The nanobody covered a short helix and its flanking loops on a glutaredoxin from Actinomycetota. This surface combined small hydrophobic side chains with exposed backbone and arginines near the end of the helix. Structures and outcomes were all computed, not measured, with each change judged by how a model rated the predicted interface.

Target sequence: MLDPDRYDQQAIEIVFVTSPRCHFCRDASELLEDLGDPYALNVREVALESVEGVAIASRFRVPFPPVLLIDGNYFGHGRISRRKLTKALDAIVGAEVAK

Starting nanobody: QVQLQESGGGSVQAGGSLKLSCAASGREFGISPLGWFRQAPGQDREFVATIIDDEYIRYADSVKGRFTISRDNAKNTGYLQMNSLKPEDTAVYYCAALVFLLGNVEISYAYWGQGTQVTVSS

Structure prediction before any mutation:
Amino acid sequence: MLDPDRYDQQAIEIVFVTSPRCHFCRDASELLEDLGDPYALNVREVALESVEGVAIASRFRVPFPPVLLIDGNYFGHGRISRRKLTKALDAIVGAEVAK
Amino acid sequence: QVQLQESGGGSVQAGGSLKLSCAASGREFGISPLGWFRQAPGQDREFVATIIDDEYIRYADSVKGRFTISRDNAKNTGYLQMNSLKPEDTAVYYCAALVFLLGNVEISYAYWGQGTQVTVSS
Repeated sequence: MLDPDRYDQQAIEIVFVTSPRCHFCRDASELLEDLGDPYALNVREVALESVEGVAIASRFRVPFPPVLLIDGNYFGHGRISRRKLTKALDAIVGAEVAK
Repeated sequence: QVQLQESGGGSVQAGGSLKLSCAASGREFGISPLGWFRQAPGQDREFVATIIDDEYIRYADSVKGRFTISRDNAKNTGYLQMNSLKPEDTAVYYCAALVFLLGNVEISYAYWGQGTQVTVSS
């Protein structure tokens, strides 16, 4: 189904905290790239050992990367489930359409 | 707001030890994570360690087993015990109170101290 009314659609803000030798980070990055077509995502990558990355990981007491925030809210860390992430994104899109 | 002052830096031979302190004034650390970062000349600032409490402590891989972070909230003071020091640990060390605010706009920032020099000679 096509909805060409792009100016009614707001991008979903993703913060993606990673590190260079992170076991799960490549899979999560590929997942976010895949979901960039069906969803309007603004993905900002943050290094885990940057000031911002340390602040985020500490705030949510995350033991290992990656860390994913959706619109500023903690979603998950480590192994990121496509099904769970898609469900969360669908809920956001559904709420925006209902406005 | 928080004002932070580091102390305890200095010169030491490789294999030696130093203990850094980070005293907070104006407002207690309270709920903010304490972090230690370091910066050598010509390099980017590097994460060293962070602590919320005795149940959440993280270290950079380069310092694990040699450095110990701690805090005493009654004294509004954080500490970094540095053992088995190496020349590559030479840097200005900064403590930080880390802030991440949730809401309509996420804000991540730190209150920084002025830094204390650590020099490790071979």

Residues were numbered sequentially along each chain, not by an antibody scheme. Initially, the binder's framework residues Phe37, Phe47 and Trp112 lay against target Glu49, Val51 and Val54. CDR1 and CDR2 covered the region from target Val54 to Val62, and CDR3 reached Glu52, Val54, Ala55 and Arg59. Each mutant was compared with the parent sequence, meaning the best design up to that point.

The R58S + L102R mutant scored far below the parent sequence, and the model could not place it reliably. Binder Arg58 in CDR2 had grazed target Leu48, Val54, Ala57 and Val62, while Leu102 in CDR3 had lightly touched Arg59 and Gly72. Serine shortened the reach of CDR2, and the new arginine may have been repelled by target Arg59.

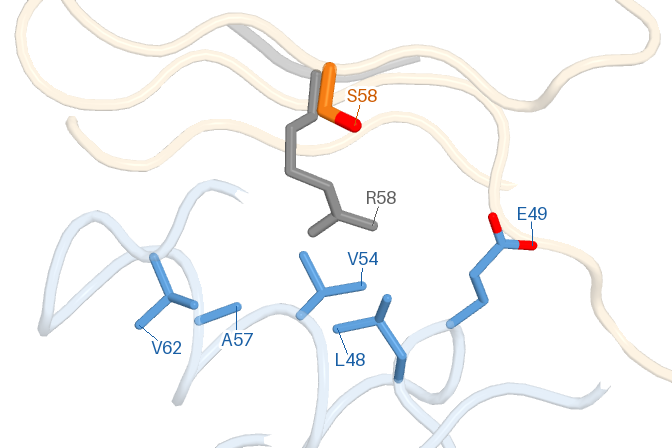
R58S laid onto the parent's pose near target Leu48, Val54, Ala57 and Val62, with the old side chain gray, the new one orange and target residues blue. The close-ups each come from a single predicted structure, whose polar contacts are dashed; the text counts only contacts that most of the models share.

D53W + R58Y was predicted to weaken binding greatly and gave no dependable pose. Binder Asp53 in CDR2 had formed a salt bridge with target Arg61, which tryptophan could not reproduce. Tyrosine also put a rigid ring where the flexible Arg58 had been, so either change could have contributed.

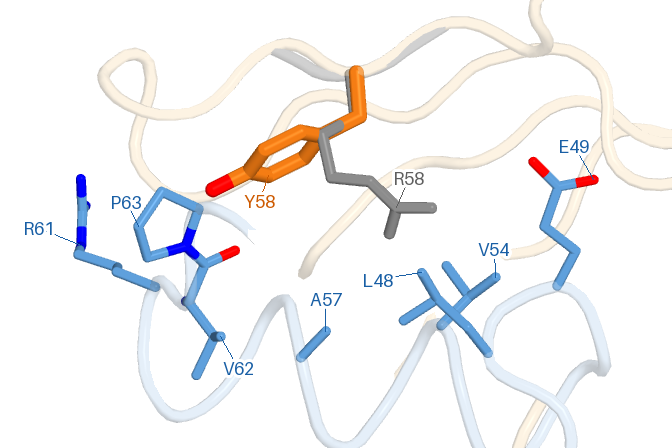
R58Y on the parent's pose, with target Leu48, Val54, Ala57 and Val62.

By the model, I52R + Y56F was much less likely to bind, and its position was uncertain. Both original CDR2 residues had packed against target Ser58 and Arg61, and Tyr56 had hydrogen-bonded to the backbone of Ala57 and Val62. Phenylalanine kept the ring without its hydroxyl, while arginine introduced a potentially repulsive charge beside target Arg61.

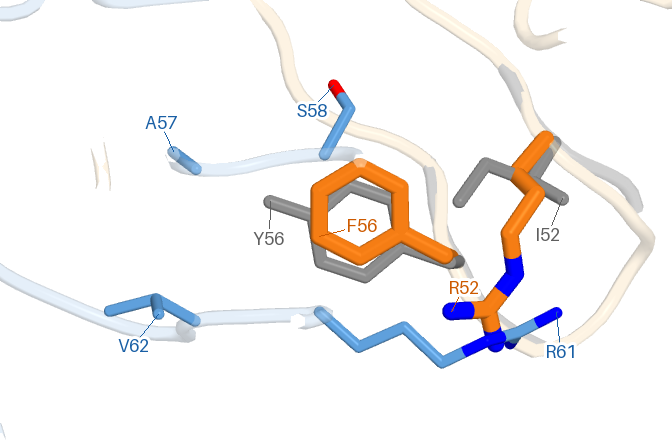
I52R + Y56F overlaid on the parent's pose beside target Ala57, Ser58, Arg61 and Val62.

I52W + L102N also scored far lower, without a settled binding mode. Tryptophan may have been too large for the space that binder Ile52 filled against target Ser58 and Arg61. Asparagine replaced a leucine that had made only glancing contact.

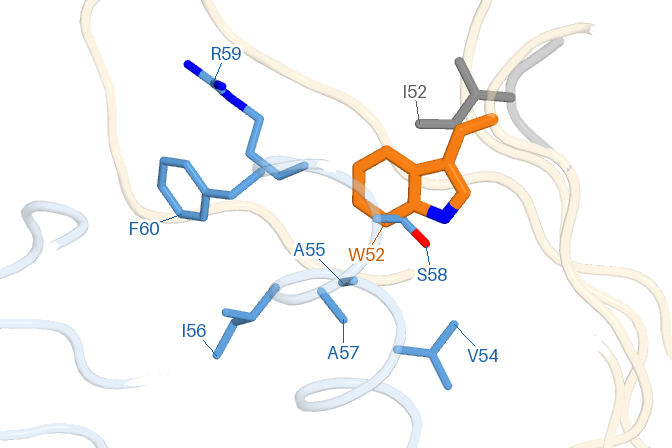
I52W on the parent's pose, alongside target Val54 through Phe60.

For D53N + E106F, the model predicted much weaker binding and found no reliable arrangement. Asparagine preserved the size of binder Asp53 but removed the charge that paired with target Arg61. That loss was a plausible cause, although the large ring replacing Glu106, a CDR3 residue then without steady contact, could also have interfered.

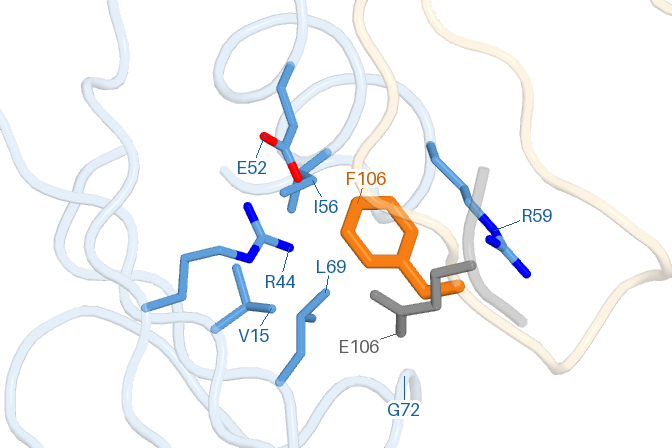
E106F with target Val15, Arg44, Ile56, Leu69 and Gly72.

The Y56H + R58Q mutant fell far below the parent sequence and could not be positioned with confidence. Histidine, smaller and more polar than binder Tyr56, probably covered target Ser58 and Arg61 less well. Glutamine simultaneously shortened and neutralized the side chain near target Leu48.

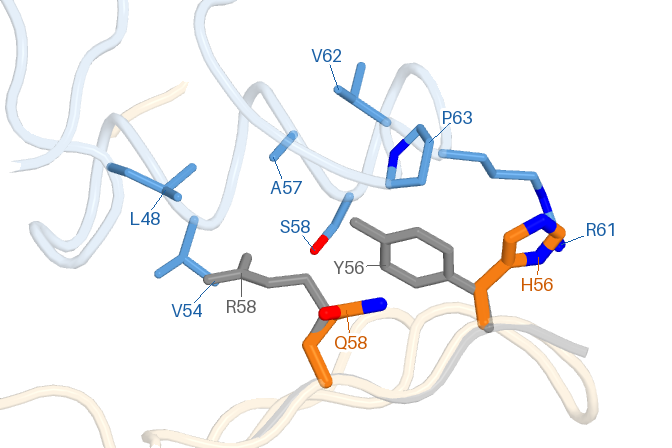
Y56H + R58Q superposed on the parent's pose near target Leu48, Ala57, Ser58, Arg61 and Val62.

F100Y + L102G was predicted to strengthen binding and became the parent sequence. In CDR3, Phe100 had packed against target Ala55 and Arg59, whereas Tyr100 packed against Arg59 alone, and Gly102 gave up the leucine's marginal contacts. These contacts did not explain the gain. A more polar ring beside the arginine, or a more flexible loop, may have helped.

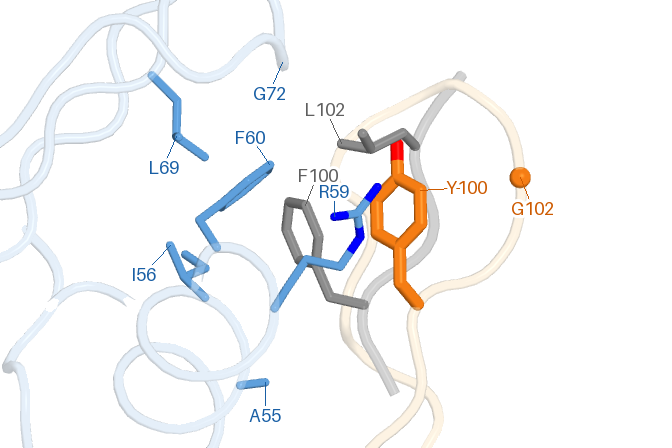
F100Y + L102G with target Ala55, Ile56, Arg59, Phe60 and Gly72.

V105R + I107E scored far below the new parent sequence, with no trustworthy pose. Neither CDR3 residue had been in steady contact with the target, so lost contacts offered no explanation. Replacing hydrophobic side chains with charged ones may have altered the loop or brought charge too near the target helix.

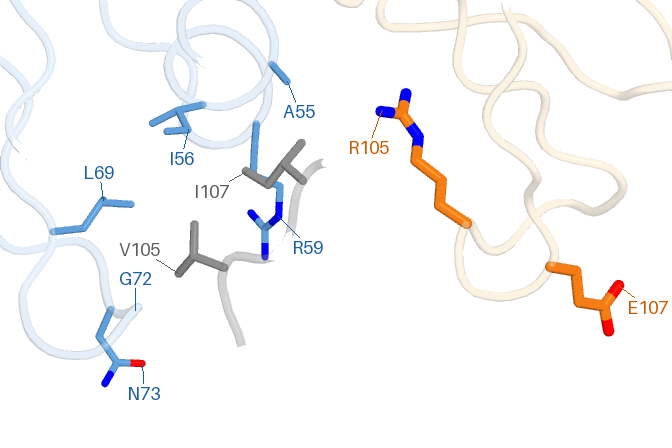
V105R + I107E laid onto the parent's pose near target Ala55, Ile56, Arg59 and Leu69.

P33I + I52S made binding much less likely, by the model, and shifted the pose. Ile33 in CDR1 added target Ala55 to the proline's contact with Ser58, but binder Ser52 lost hold of Ser58 and Arg61. Binder Asp54 replaced Asp53 in the salt bridge, Tyr56 lost its hydrogen bond to Ala57, and Phe37 left target Val54. New contacts from binder Arg58 to Ala57 and the Val62 backbone evidently did not compensate.

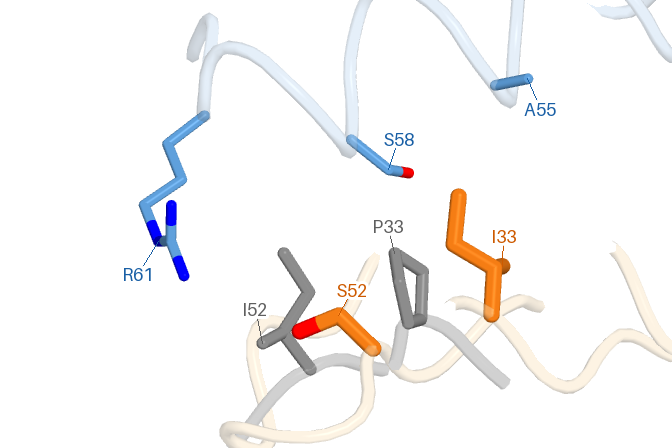
P33I + I52S beside target Ala55, Ser58 and Arg61.

I52L + L98I scored above the parent sequence, and both changes were carried forward. Leu52 kept the contact with target Arg61 but not Ser58, while Ile98 in CDR3 added Val51 to the leucine's contacts with Val54 and Ala55. Binder Tyr56 gained packing against Ala57, and Tyr100 formed hydrogen bonds to the backbone of Ala55 and Arg59, although Phe37 drew away from Val51 and Val54. Together, the reshaped aliphatic side chains seemed to seat the loops better on the helix.

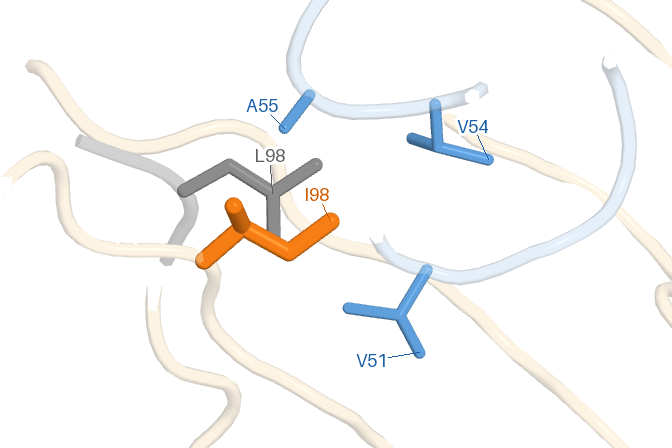
L98I against target Val51, Val54 and Ala55.

With I98N + Y100H, predicted binding weakened sharply and the nanobody moved. Neither new residue touched the target steadily, so the packing on Val51, Val54, Ala55 and Arg59 and the tyrosine's hydrogen bonds disappeared from these positions. Binder Pro33 and Val105 also lost contacts, while Ile107 and Tyr109 gained some. The polar replacements probably suited the hydrophobic helix face poorly.

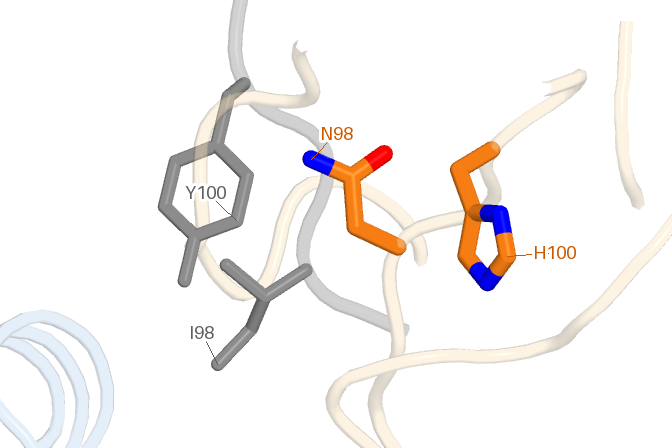
I98N + Y100H with the old binder laid onto the new pose, where no target residue was near enough to draw.

E55G + E106A was much less likely to bind, according to the model, which settled on no pose. Binder Glu55 in CDR2 had made no steady contact, and Glu106 by then rested on target Gly72. So small a contact hardly explained the result, but glycine may have loosened CDR2, and both changes removed negative charge from a binder facing arginines.

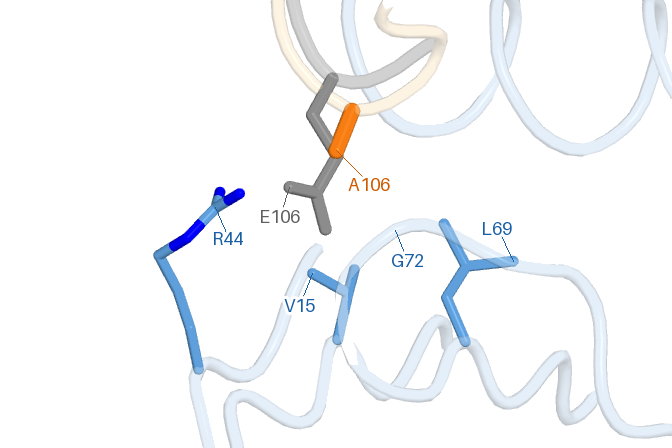
E106A near target Val15, Arg44, Leu69 and Gly72.

The F29S + L52S mutant scored far lower than its parent sequence. Position 29 in CDR1 made no steady contact before or after, whereas binder Ser52 lost the leucine's packing on target Arg61. As in the earlier Ser52 mutant, the salt bridge passed from Asp53 to Asp54 and Tyr56 lost its hydrogen bond to Ala57, here along with its packing there. The repetition suggested that position 52 helped hold CDR2 in place.

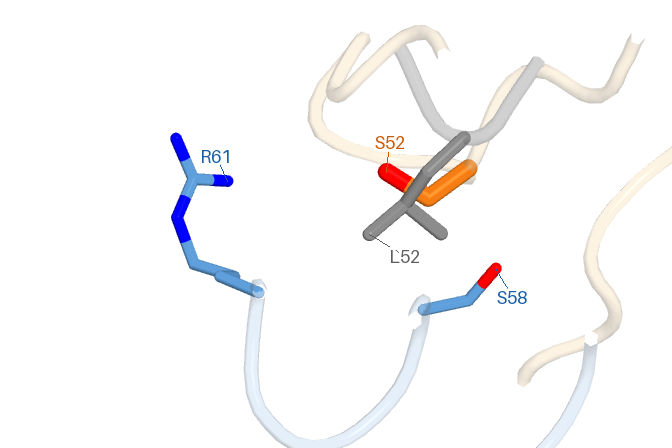
L52S next to target Ser58 and Arg61.

Y56V + S108L was predicted to weaken binding severely, leaving the pose unresolved. Valine was probably too short to replace binder Tyr56, whose ring lay against target Ala57, Ser58, Arg61 and Val62. Leucine also added bulk in CDR3, where Ser108 had just brushed Ala55.

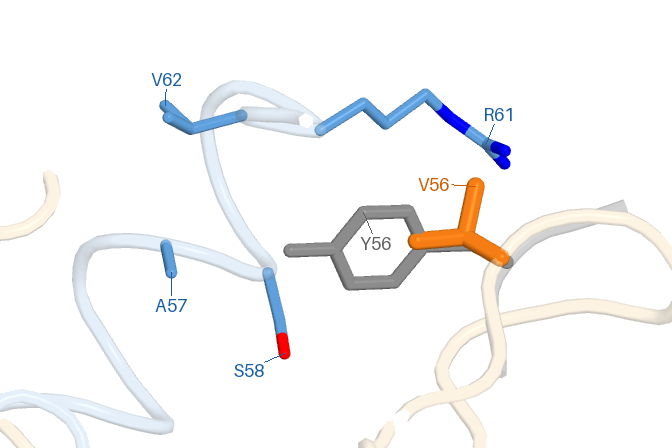
Y56V on the parent's pose, with target Ala57, Ser58, Arg61 and Val62.

Y56F + A110V scored about level with the parent sequence, which was retained. Binder Phe56 lost the backbone hydrogen bonds but kept the packing on target Ala57, Ser58, Arg61 and Val62. Val110 touched Val51 as alanine had, and binder Phe37 gained contact with Ser50 and Val51. The ring therefore appeared to matter more than the hydroxyl, unless the added packing masked a loss. This also pointed to Arg52 as the likelier problem in I52R + Y56F.

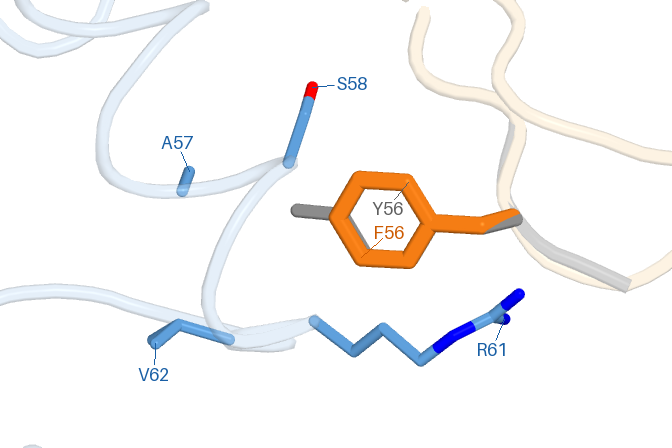
Y56F among target Ala57, Ser58, Arg61 and Val62.

The model rated P33H + Y56L far less likely to bind and could not dock it convincingly. Leucine was hydrophobic but lacked the flat face that binder Tyr56 presented to the end of the target helix. Histidine might also have crowded target Ser58, against which the compact Pro33 had packed.

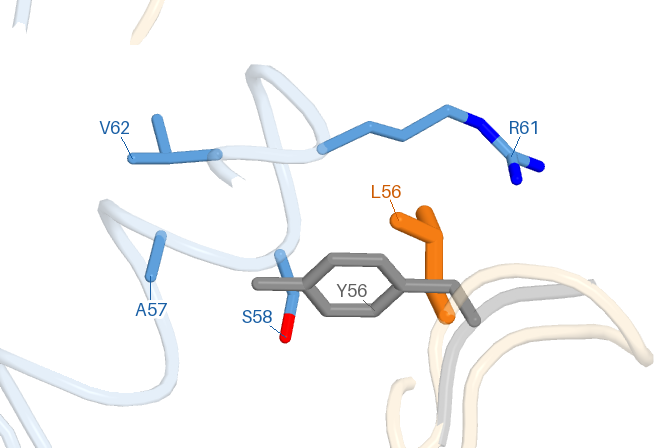
Y56L overlaid on the parent's pose at target Ala57, Ser58, Arg61 and Val62.

R58F + V105N scored far below the parent sequence and had no well-defined placement. In that parent, binder Arg58 packed against target Leu48, and Val105 against Ile56, Arg59 and Phe60. Asparagine put a polar group on this largely greasy patch, while phenylalanine lacked the arginine's reach and charge.

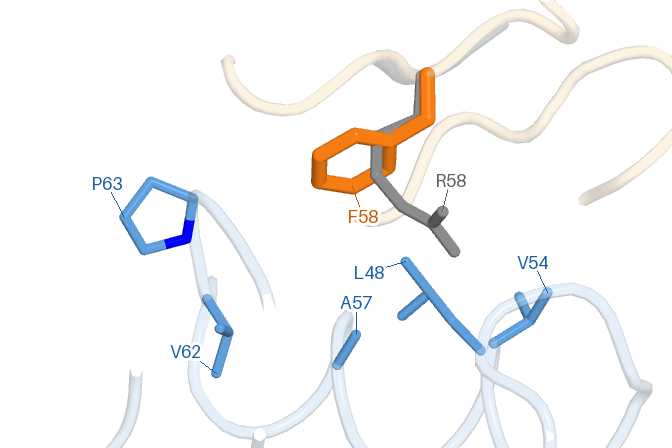
R58F laid onto the parent's pose near target Leu48, Val54, Ala57 and Val62.

A large drop in predicted binding followed L52T + E55D. Binder Thr52 touched target Ser58 instead of Arg61, and position 55 still made no steady contact. Once more Asp54 took over the salt bridge and Tyr56 lost its contacts with Ala57, which binder Arg58 now touched. Like serine, threonine seemed too small or polar to support the loop.

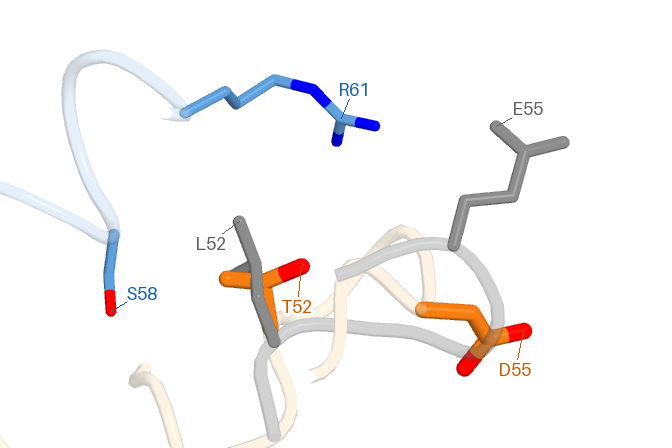
L52T + E55D with target Ser58 and Arg61.

L52D + Y56M was predicted to bind far more weakly, with no credible pose. Aspartate offered a charge complementary to target Arg61 but removed the hydrophobic packing of binder Leu52. Methionine replaced the neighboring ring with a flexible chain, so the contribution of each change remained unclear.

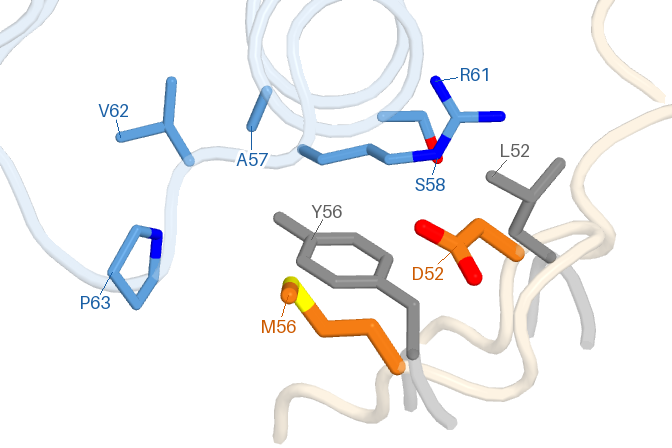
L52D + Y56M on the parent's pose near target Ala57, Ser58, Arg61 and Val62.

The best design overall carried I52L + L98I + F100Y + L102G. It scored far above the starting nanobody, although its predicted interface was only moderately confident.

Final nanobody: QVQLQESGGGSVQAGGSLKLSCAASGREFGISPLGWFRQAPGQDREFVATILDDEYIRYADSVKGRFTISRDNAKNTGYLQMNSLKPEDTAVYYCAAIVYLGGNVEISYAYWGQGTQVTVSS

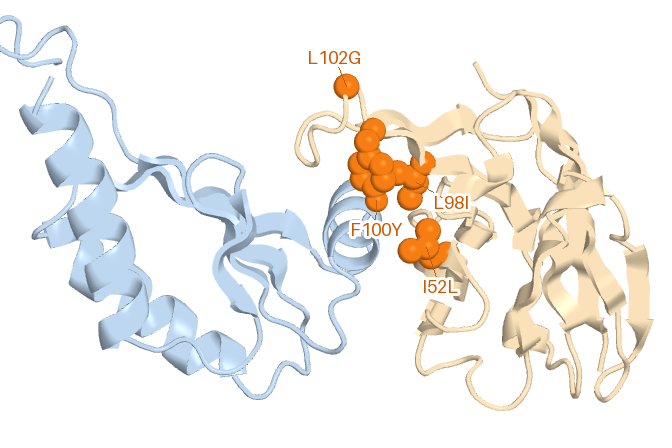
The whole final complex, with the target pale blue, the binder pale orange and side chains differing from the start as orange spheres.

The predictions favored hydrophobic cover along the target helix. Binder Ile98, Phe47, Thr50, Ala110 and Trp112 shared the patch formed by Val51, Val54 and Ala55, compact Pro33 met Ser58, and Val105 lay on Ile56, Arg59 and Phe60. Tyr100 combined packing with hydrogen bonds to the target backbone, and the backbone of Gly103, next to the introduced glycine, bonded to Arg59. Around target Arg61, the favored arrangement was a medium-sized aliphatic residue at binder position 52, aspartate at 53, tyrosine or phenylalanine at 56, and arginine at 58 reaching toward Leu48.

Because every change was tested in a pair, these preferences remained inferences. The predictions argued against small, charged or very bulky residues at binder position 52, removal of the charge at 53, and histidine or nonaromatic residues at 56. They also disfavored replacing Arg58, introducing polar side chains at 98 and 105, and placing new positive charge beside the target's arginines.